# Nanobody interface with a Paracholeplasma MutT/NUDIX protein

## The starting design and how it sits

The starting design is a nanobody (VHH) of 121 residues, modelled against a MutT/NUDIX family protein from Paracholeplasma. Every structure here is computed, and designs are judged by their predicted interfaces, with no affinity measured.

Target sequence: MIKEIIINSSDLKDKPVVIRHTARAIIFVGNELVMAYSNKFNDYMFPGGGVIEGEIIEDALKRELKEELGVEEISKIKELVQVVELRNYSFEYNLKQMSRYFLVEAIKFGEQALETYEMNFGLQPKYVSIDQAIKSNELEILRREKENVKGVHPYATLIRENQVLEFLKKNKDQINEFYRREVIK

Starting nanobody: QVQLVESGGGLVQAGGSLRLSCAASGFRIHDSVLAWYRQAPGKEREWVAAITSFGGLTRYADSVKGRFTISRDNAKNTVYLQMNSLKPEDTAVYYCNVEKFIDFMGPLDYWGQGTQVTVSA

Numbering runs sequentially along each chain, without an antibody scheme. Target residues are always identified as such, and all others are the nanobody's.

CDR3 supplies most of the interface. D103 forms salt bridges with target R20, R24 and R160, F101 lies against target V18, R20, Y89 and L95, and F104 occupies a pocket lined by target S38, F41, D43, M45 and F121. CDR1 runs past target E115, T116 and Y117, with D31 paired to target R20. From CDR2, F54 rests on target H21 and E53.

## The aromatic contacts and their neighbours

Step 1 makes V33A in CDR1 and F104Y in CDR3, and the variant comes out far behind the starting design in the prediction. V33 originally touches target V18 and Y93, and F104 fills its pocket. Alanine may give up useful packing, but the variant cannot be placed reliably on the target, so there are no new contacts to explain the loss.

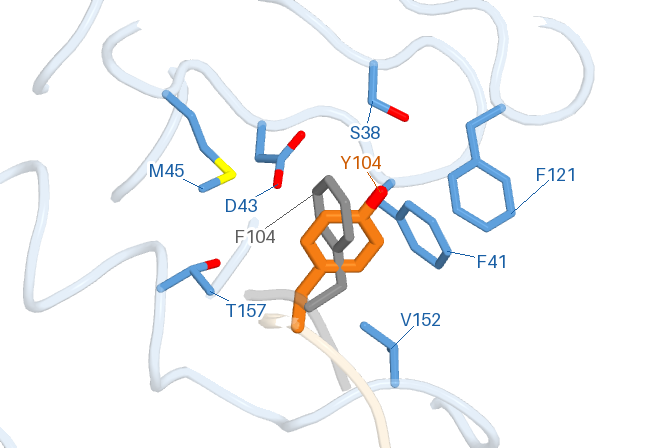
F104Y, with the old side chain in gray, the new one in orange and target residues including S38, F41, D43 and M45 in blue. Each close-up shows one of several predicted models, with close polar atoms joined by dashes; the description keeps to bonds found in a majority of the models.

Step 2 pairs F54R in CDR2 with F101Y in CDR3, and predicted affinity is lower. R54 stays on target H21 and E53 and adds a hydrogen bond to the backbone of target V51. Y101 no longer meets target L95, and F104 loses target S38. A hydroxyl may suit the largely nonpolar site at 101 poorly, though losing the ring at 54 could also matter.

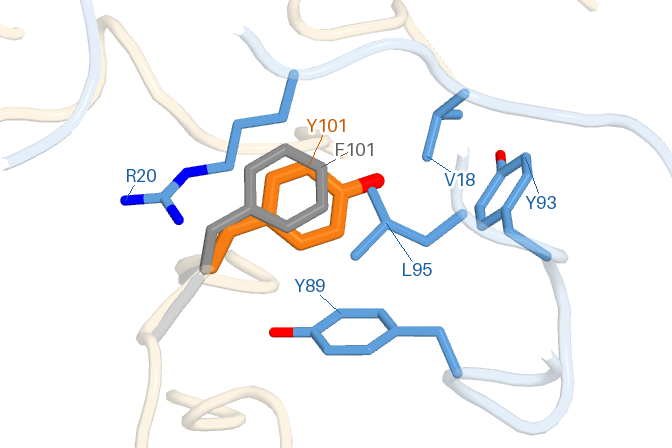
F101Y among target V18, R20, Y89, Y93 and L95.

Step 3 edits all three loops with F27P, G56K and Y110P, which together are predicted to weaken binding greatly. Beforehand, F27 rests on target Y117, while G56 and Y110 only graze the target. The variant has no dependable pose. The prolines may distort the loop backbones, but that is an inference from general chemistry.

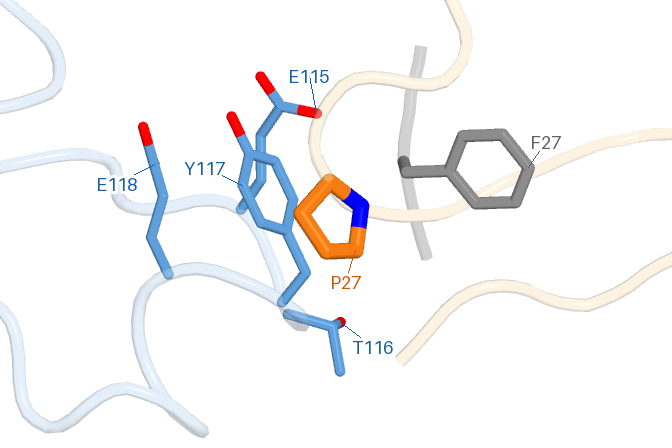
F27P near target E115, T116, Y117 and E118, with the variant laid onto the earlier design's pose.

With G26S, E99K and F104T in step 4, predicted binding is much weaker. S26 keeps a backbone hydrogen bond to target T116 but drops the one to target Y117. Position 99 trades its hydrogen bond to target S90 for a salt bridge with target E92. T104 reaches only target F41, which suggests that threonine is too short for the pocket.

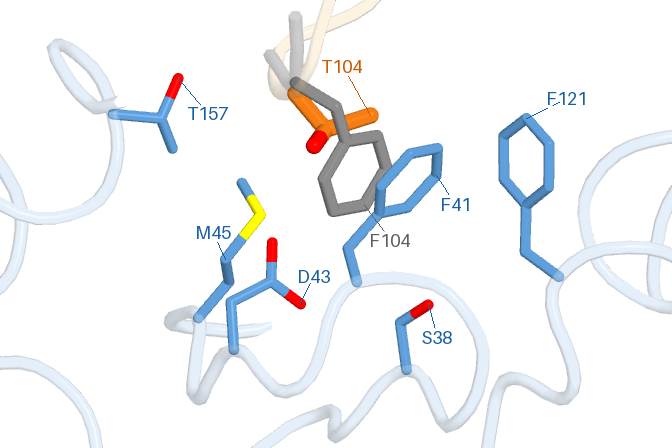
F104T beside target S38, F41, D43, M45 and F121.

Step 5 changes CDR1 through F27W, R28Y and D31N, and predicted affinity is far lower. The original residues meet target Y117, E115 and R20, respectively. Neutral asparagine cannot keep the salt bridge to target R20, but without a reliable placement the cause stays open. The starting design remains the best design so far.

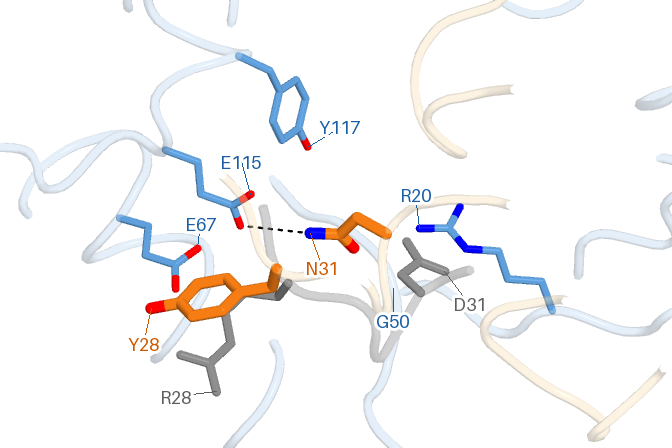
R28Y and D31N with target R20, G50, E67, E115 and Y117.

## The CDR2 tip and the middle of CDR3

Step 6 combines F54W, I102T and F104Y, and the variant comes out ahead in the prediction. W54 keeps the contacts with target H21 and E53, extends onto target I19 and V51, and hydrogen bonds to target H21. The neighbouring G55 backbone now bonds to target E53. T102 retains the backbone hydrogen bond to target Y89 but gives up packing against target Y117 and F121, while Y104 touches the same residues as F104.

The broader ring and NH donor of tryptophan offer a plausible explanation, although no edit is isolated. Since F104Y also appears in step 1, its effect evidently cannot be read from either result alone. All three edits are carried forward into the best design so far.

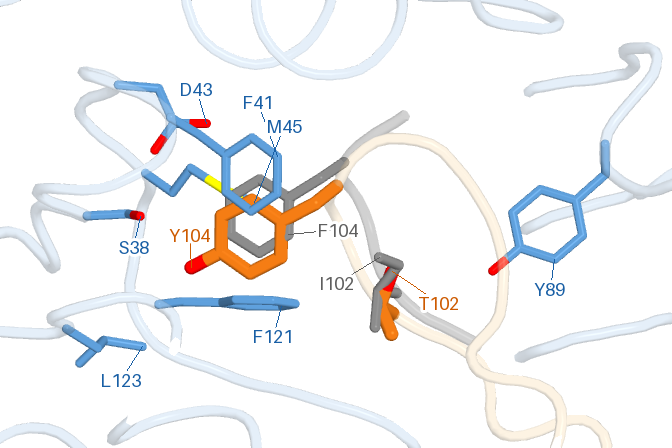
F104Y and I102T with target residues including F41, D43, M45, Y89 and F121.

Step 7 adds R28H and T102W to that design, and predicted binding is weaker. R28, which by now lies near target R63 and forms a salt bridge with target E67, gives way to a histidine that hydrogen bonds to target E67 and contacts target E115. W102 packs against target F41 and F121, while Y104 loses target F121. The large ring may be competing with its neighbour for the same surface.

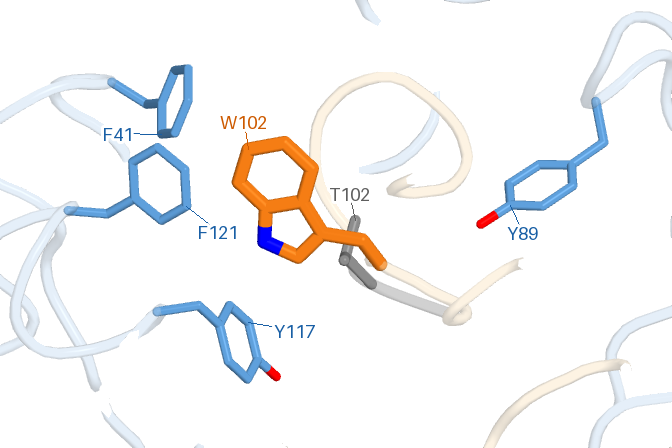
T102W next to target F41, Y89, Y117 and F121.

W54M, K100N and T102R, in step 8, are predicted to weaken binding sharply. The nanobody shifts, and M54 lies on target V18 and R20, away from the tryptophan's patch. N100 touches target Y89 in place of the lysine's salt bridge to target E115 and packing on target Y117. R102 finds target E64 and E68, but the backbone bond to target Y89 is gone. The new salt bridges apparently do not make up for the disturbed fit.

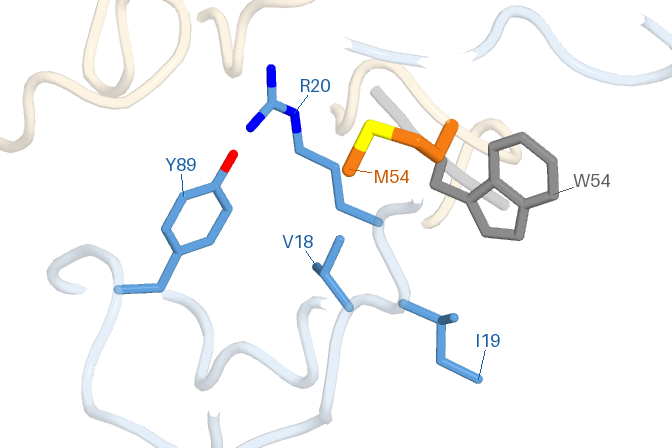
W54M near target V18, I19, R20 and Y89, with the old binder laid onto the new pose.

## CDR1 and the surface around target I52

Step 9 introduces D31W, W54Y and R59Y, and comes out behind in the prediction. W31 covers target G50, I52 and R63, but lacks the aspartate's salt bridge to target R20 and hydrogen bond to the backbone of target G50. Y54 keeps much of the tryptophan's packing without its hydrogen bond. Y59 settles against target P16, which arginine only brushed, and bonds to the backbone of target V17.

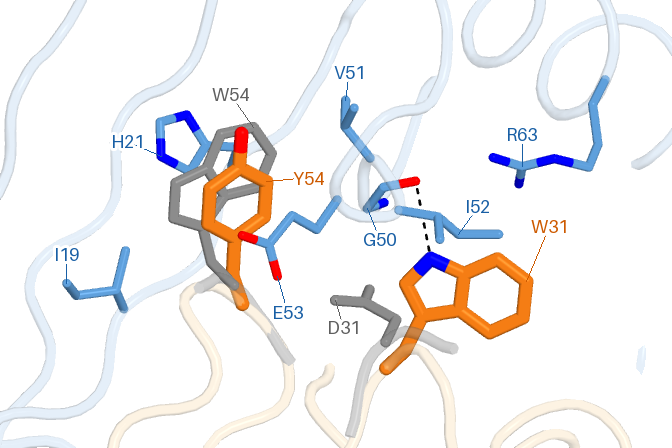
W54Y and D31W with target residues including I19, H21, G50, I52 and E53.

Step 10 tries W54Y with H30G, and predicted affinity is about the same as for the best design so far. Y54 still covers target I19, H21 and E53, while G30 loses most of the histidine's contact with target I52. Elsewhere, R28 gains a salt bridge with target E115 and S53 bonds to the backbone of target I19. Tyrosine thus seems tolerable at 54, which points toward D31W or R59Y as the cost in step 9. Neither edit is kept.

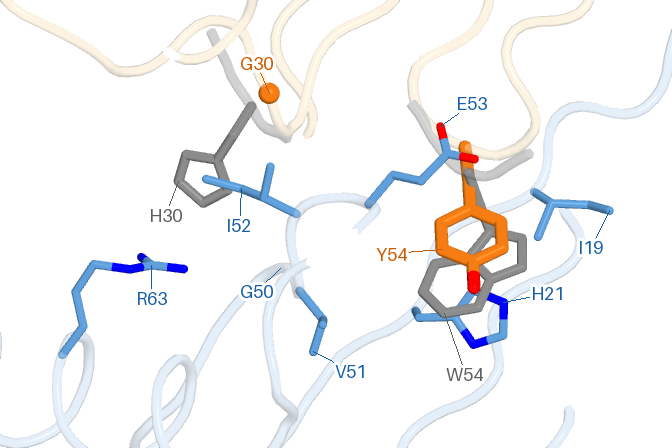
W54Y and H30G beside target I19, H21, I52, E53 and R63.

After H30K, E99D and T102V in step 11, predicted binding is far weaker. K30 leaves target I52 and pairs with target E64, but also sits near the like charge of target R63. D99 loses target S90 and Y93 and approaches the acidic target E92. The backbone bond at 102 moves from target Y89 to target R87. The whole nanobody is repositioned, taking W54 off target H21, V51 and E53, and charge repulsion may contribute to the loss.

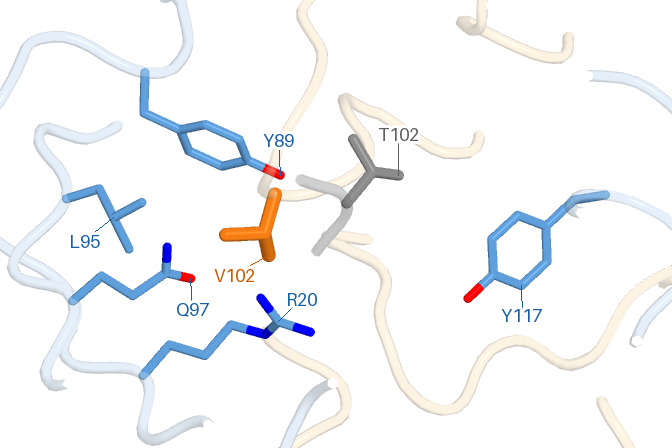
T102V among target R20, Y89, L95, Q97 and Y117.

## The CDR3 pocket and the target's arginines

Step 12 makes H30Y and Y104R, which are predicted to strengthen binding. Y30 keeps the contact with target I52, adds packing on target R63, and hydrogen bonds to target R63 and E64. R104 still lies along target S38, F41, D43 and M45, and now forms a salt bridge with target D43 and a hydrogen bond to the backbone of target A36. It leaves target F121, while T102 gains packing there and on target Y117.

Arginine probably suits this pocket because its long stem fills space while its charged tip meets an acid. Either edit could account for the gain, and both pass into the best design so far.

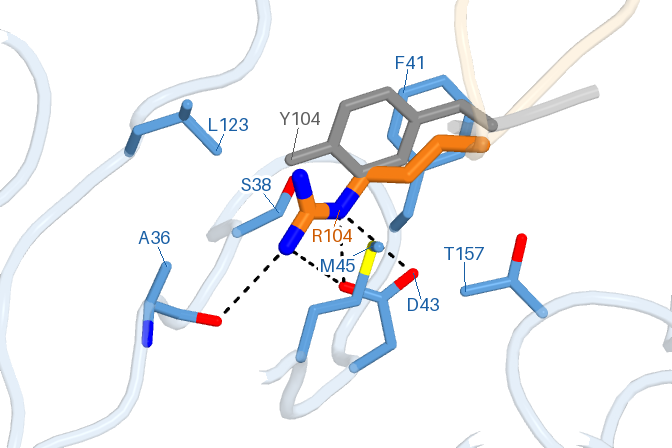
Y104R with target residues including A36, S38, F41, D43 and M45.

Step 13 applies R59L, T102I and D103Q, and predicted affinity is much lower. Position 59 hardly meets the target before or after. I102 keeps the packing on target Y117 and F121 but loses the backbone bond to target Y89. Q103 hydrogen bonds to target R20, Q97, T157 and R160, yet cannot reproduce the salt bridges to target R20 and R24. Because the starting design accommodates isoleucine at 102, the missing charge is the likelier cause.

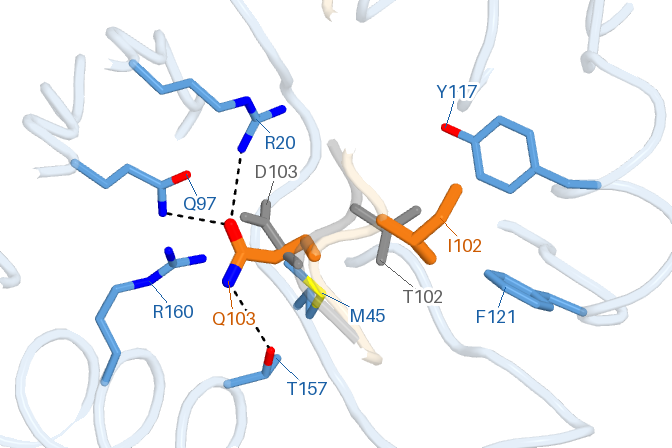
D103Q and T102I near target R20, Q97, Y117, F121, T157 and R160.

R28K and F101L put step 14 behind in the prediction. K28 makes a backbone hydrogen bond to target E115, which R28 only skims in this design. L101 holds target V18, R20 and Y89 but misses target L95, as Y101 does in step 2. D31 and R104 also lose their bonds to the target backbone. Phenylalanine may fit this site best, though neither replacement is tested alone.

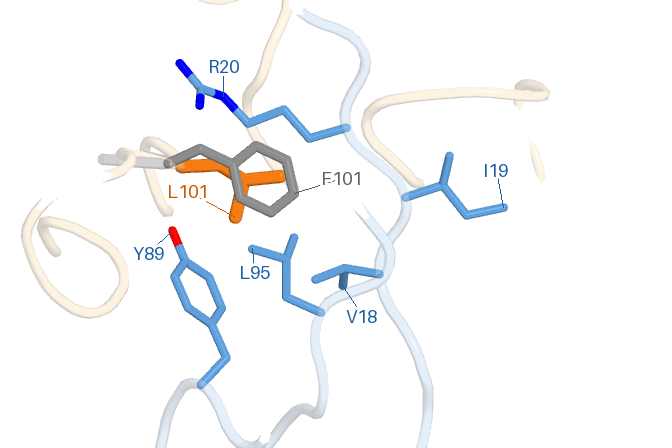
F101L beside target V18, I19, R20, Y89 and L95.

## Loop contacts around target V18, H21 and Y93

Step 15 brings in D31I, V33I and W54G, and predicted binding is much weaker. I31 lies on target G50 and I52 without the salt bridge to target R20. I33 adds target V18 to the valine's contact with target Y93. G54 has no side chain to cover the tryptophan's patch, and Y30 loses its hold on target R63 and E64. These losses plausibly outweigh the added nonpolar contact.

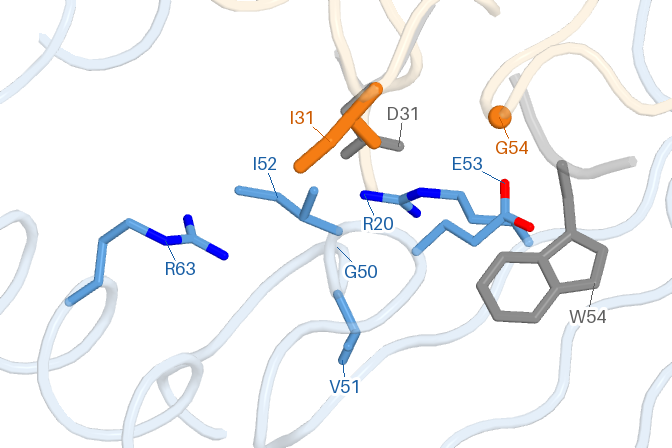
W54G and D31I near target R20, G50, V51, I52 and E53, with the old binder laid onto the new pose.

Step 16, with G26N, T52I and Y110M, comes out far behind in the prediction. All three original residues are at the fringe of the interface. N26 gains a backbone hydrogen bond to target T116, I52 packs against target V18, and M110 makes no lasting contact. These local changes do not explain so large a drop. The effect may be indirect, since Y30, D31 and W54 lose interactions with target E64, G50 and H21, respectively.

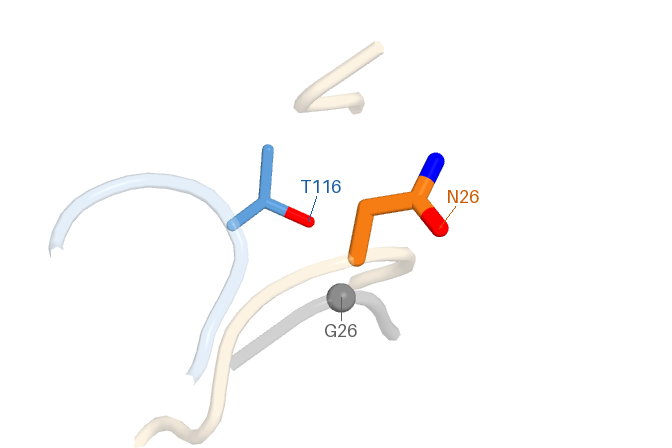
G26N next to target T116.

Step 17 combines V33L, D103Y and R104Y, and is predicted to weaken binding greatly. L33 reaches target Y89 as well as target Y93. Y103 packs against target M45 and L123 without the aspartate's salt bridges, Y104 touches only target F41, and W54 slips off target H21 and V51. Tyrosine at 104 fills the pocket in step 6, so its poor fit here may follow from the bulky, uncharged neighbour at 103.

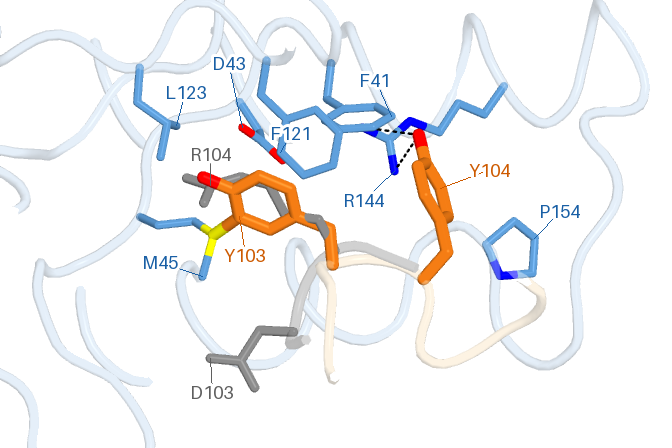
R104Y and D103Y with target residues including F41, D43, M45, F121 and L123.

## The whole interface

The best design overall is the one from step 12, which carries H30Y, F54W, I102T and F104R relative to the start. Its predicted binding is far stronger than that of the starting design, although confidence in the modelled interface is only moderate.

Final nanobody: QVQLVESGGGLVQAGGSLRLSCAASGFRIYDSVLAWYRQAPGKEREWVAAITSWGGLTRYADSVKGRFTISRDNAKNTVYLQMNSLKPEDTAVYYCNVEKFTDRMGPLDYWGQGTQVTVSA

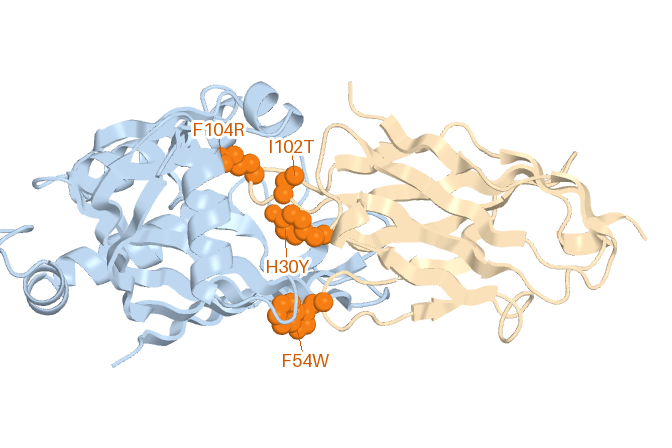
The final complex, with the target in pale blue, the nanobody in pale orange and the side chains that differ from the start as orange spheres.

Since every step changes several residues, the preferences at single positions are inferences. The predictions favor matched charges: aspartate at 103 for target R20 and R24, aspartate at 31 for target R20, and arginine at 104 for the pocket containing target D43, where an aromatic ring also fits. Beside these, they favor phenylalanine at 101 to reach target L95, threonine at 102 with its backbone bonded to target Y89, and glutamate at 99 against target S90 and Y93.

In CDR1 and CDR2, the predictions favor aromatic residues that can also hydrogen bond. Tryptophan at 54 covers the patch around target H21, with tyrosine apparently tolerated, and tyrosine at 30 spans target I52, R63 and E64.

Predicted binding is weaker in variants that remove the acid at 31 or 103, put a short side chain at 104, lose the ring at 54 or 101, place tryptophan or arginine at 102, or add prolines at 27 and 110. Extra contacts are best avoided when they come at the expense of the central salt bridges or move CDR2 off its patch.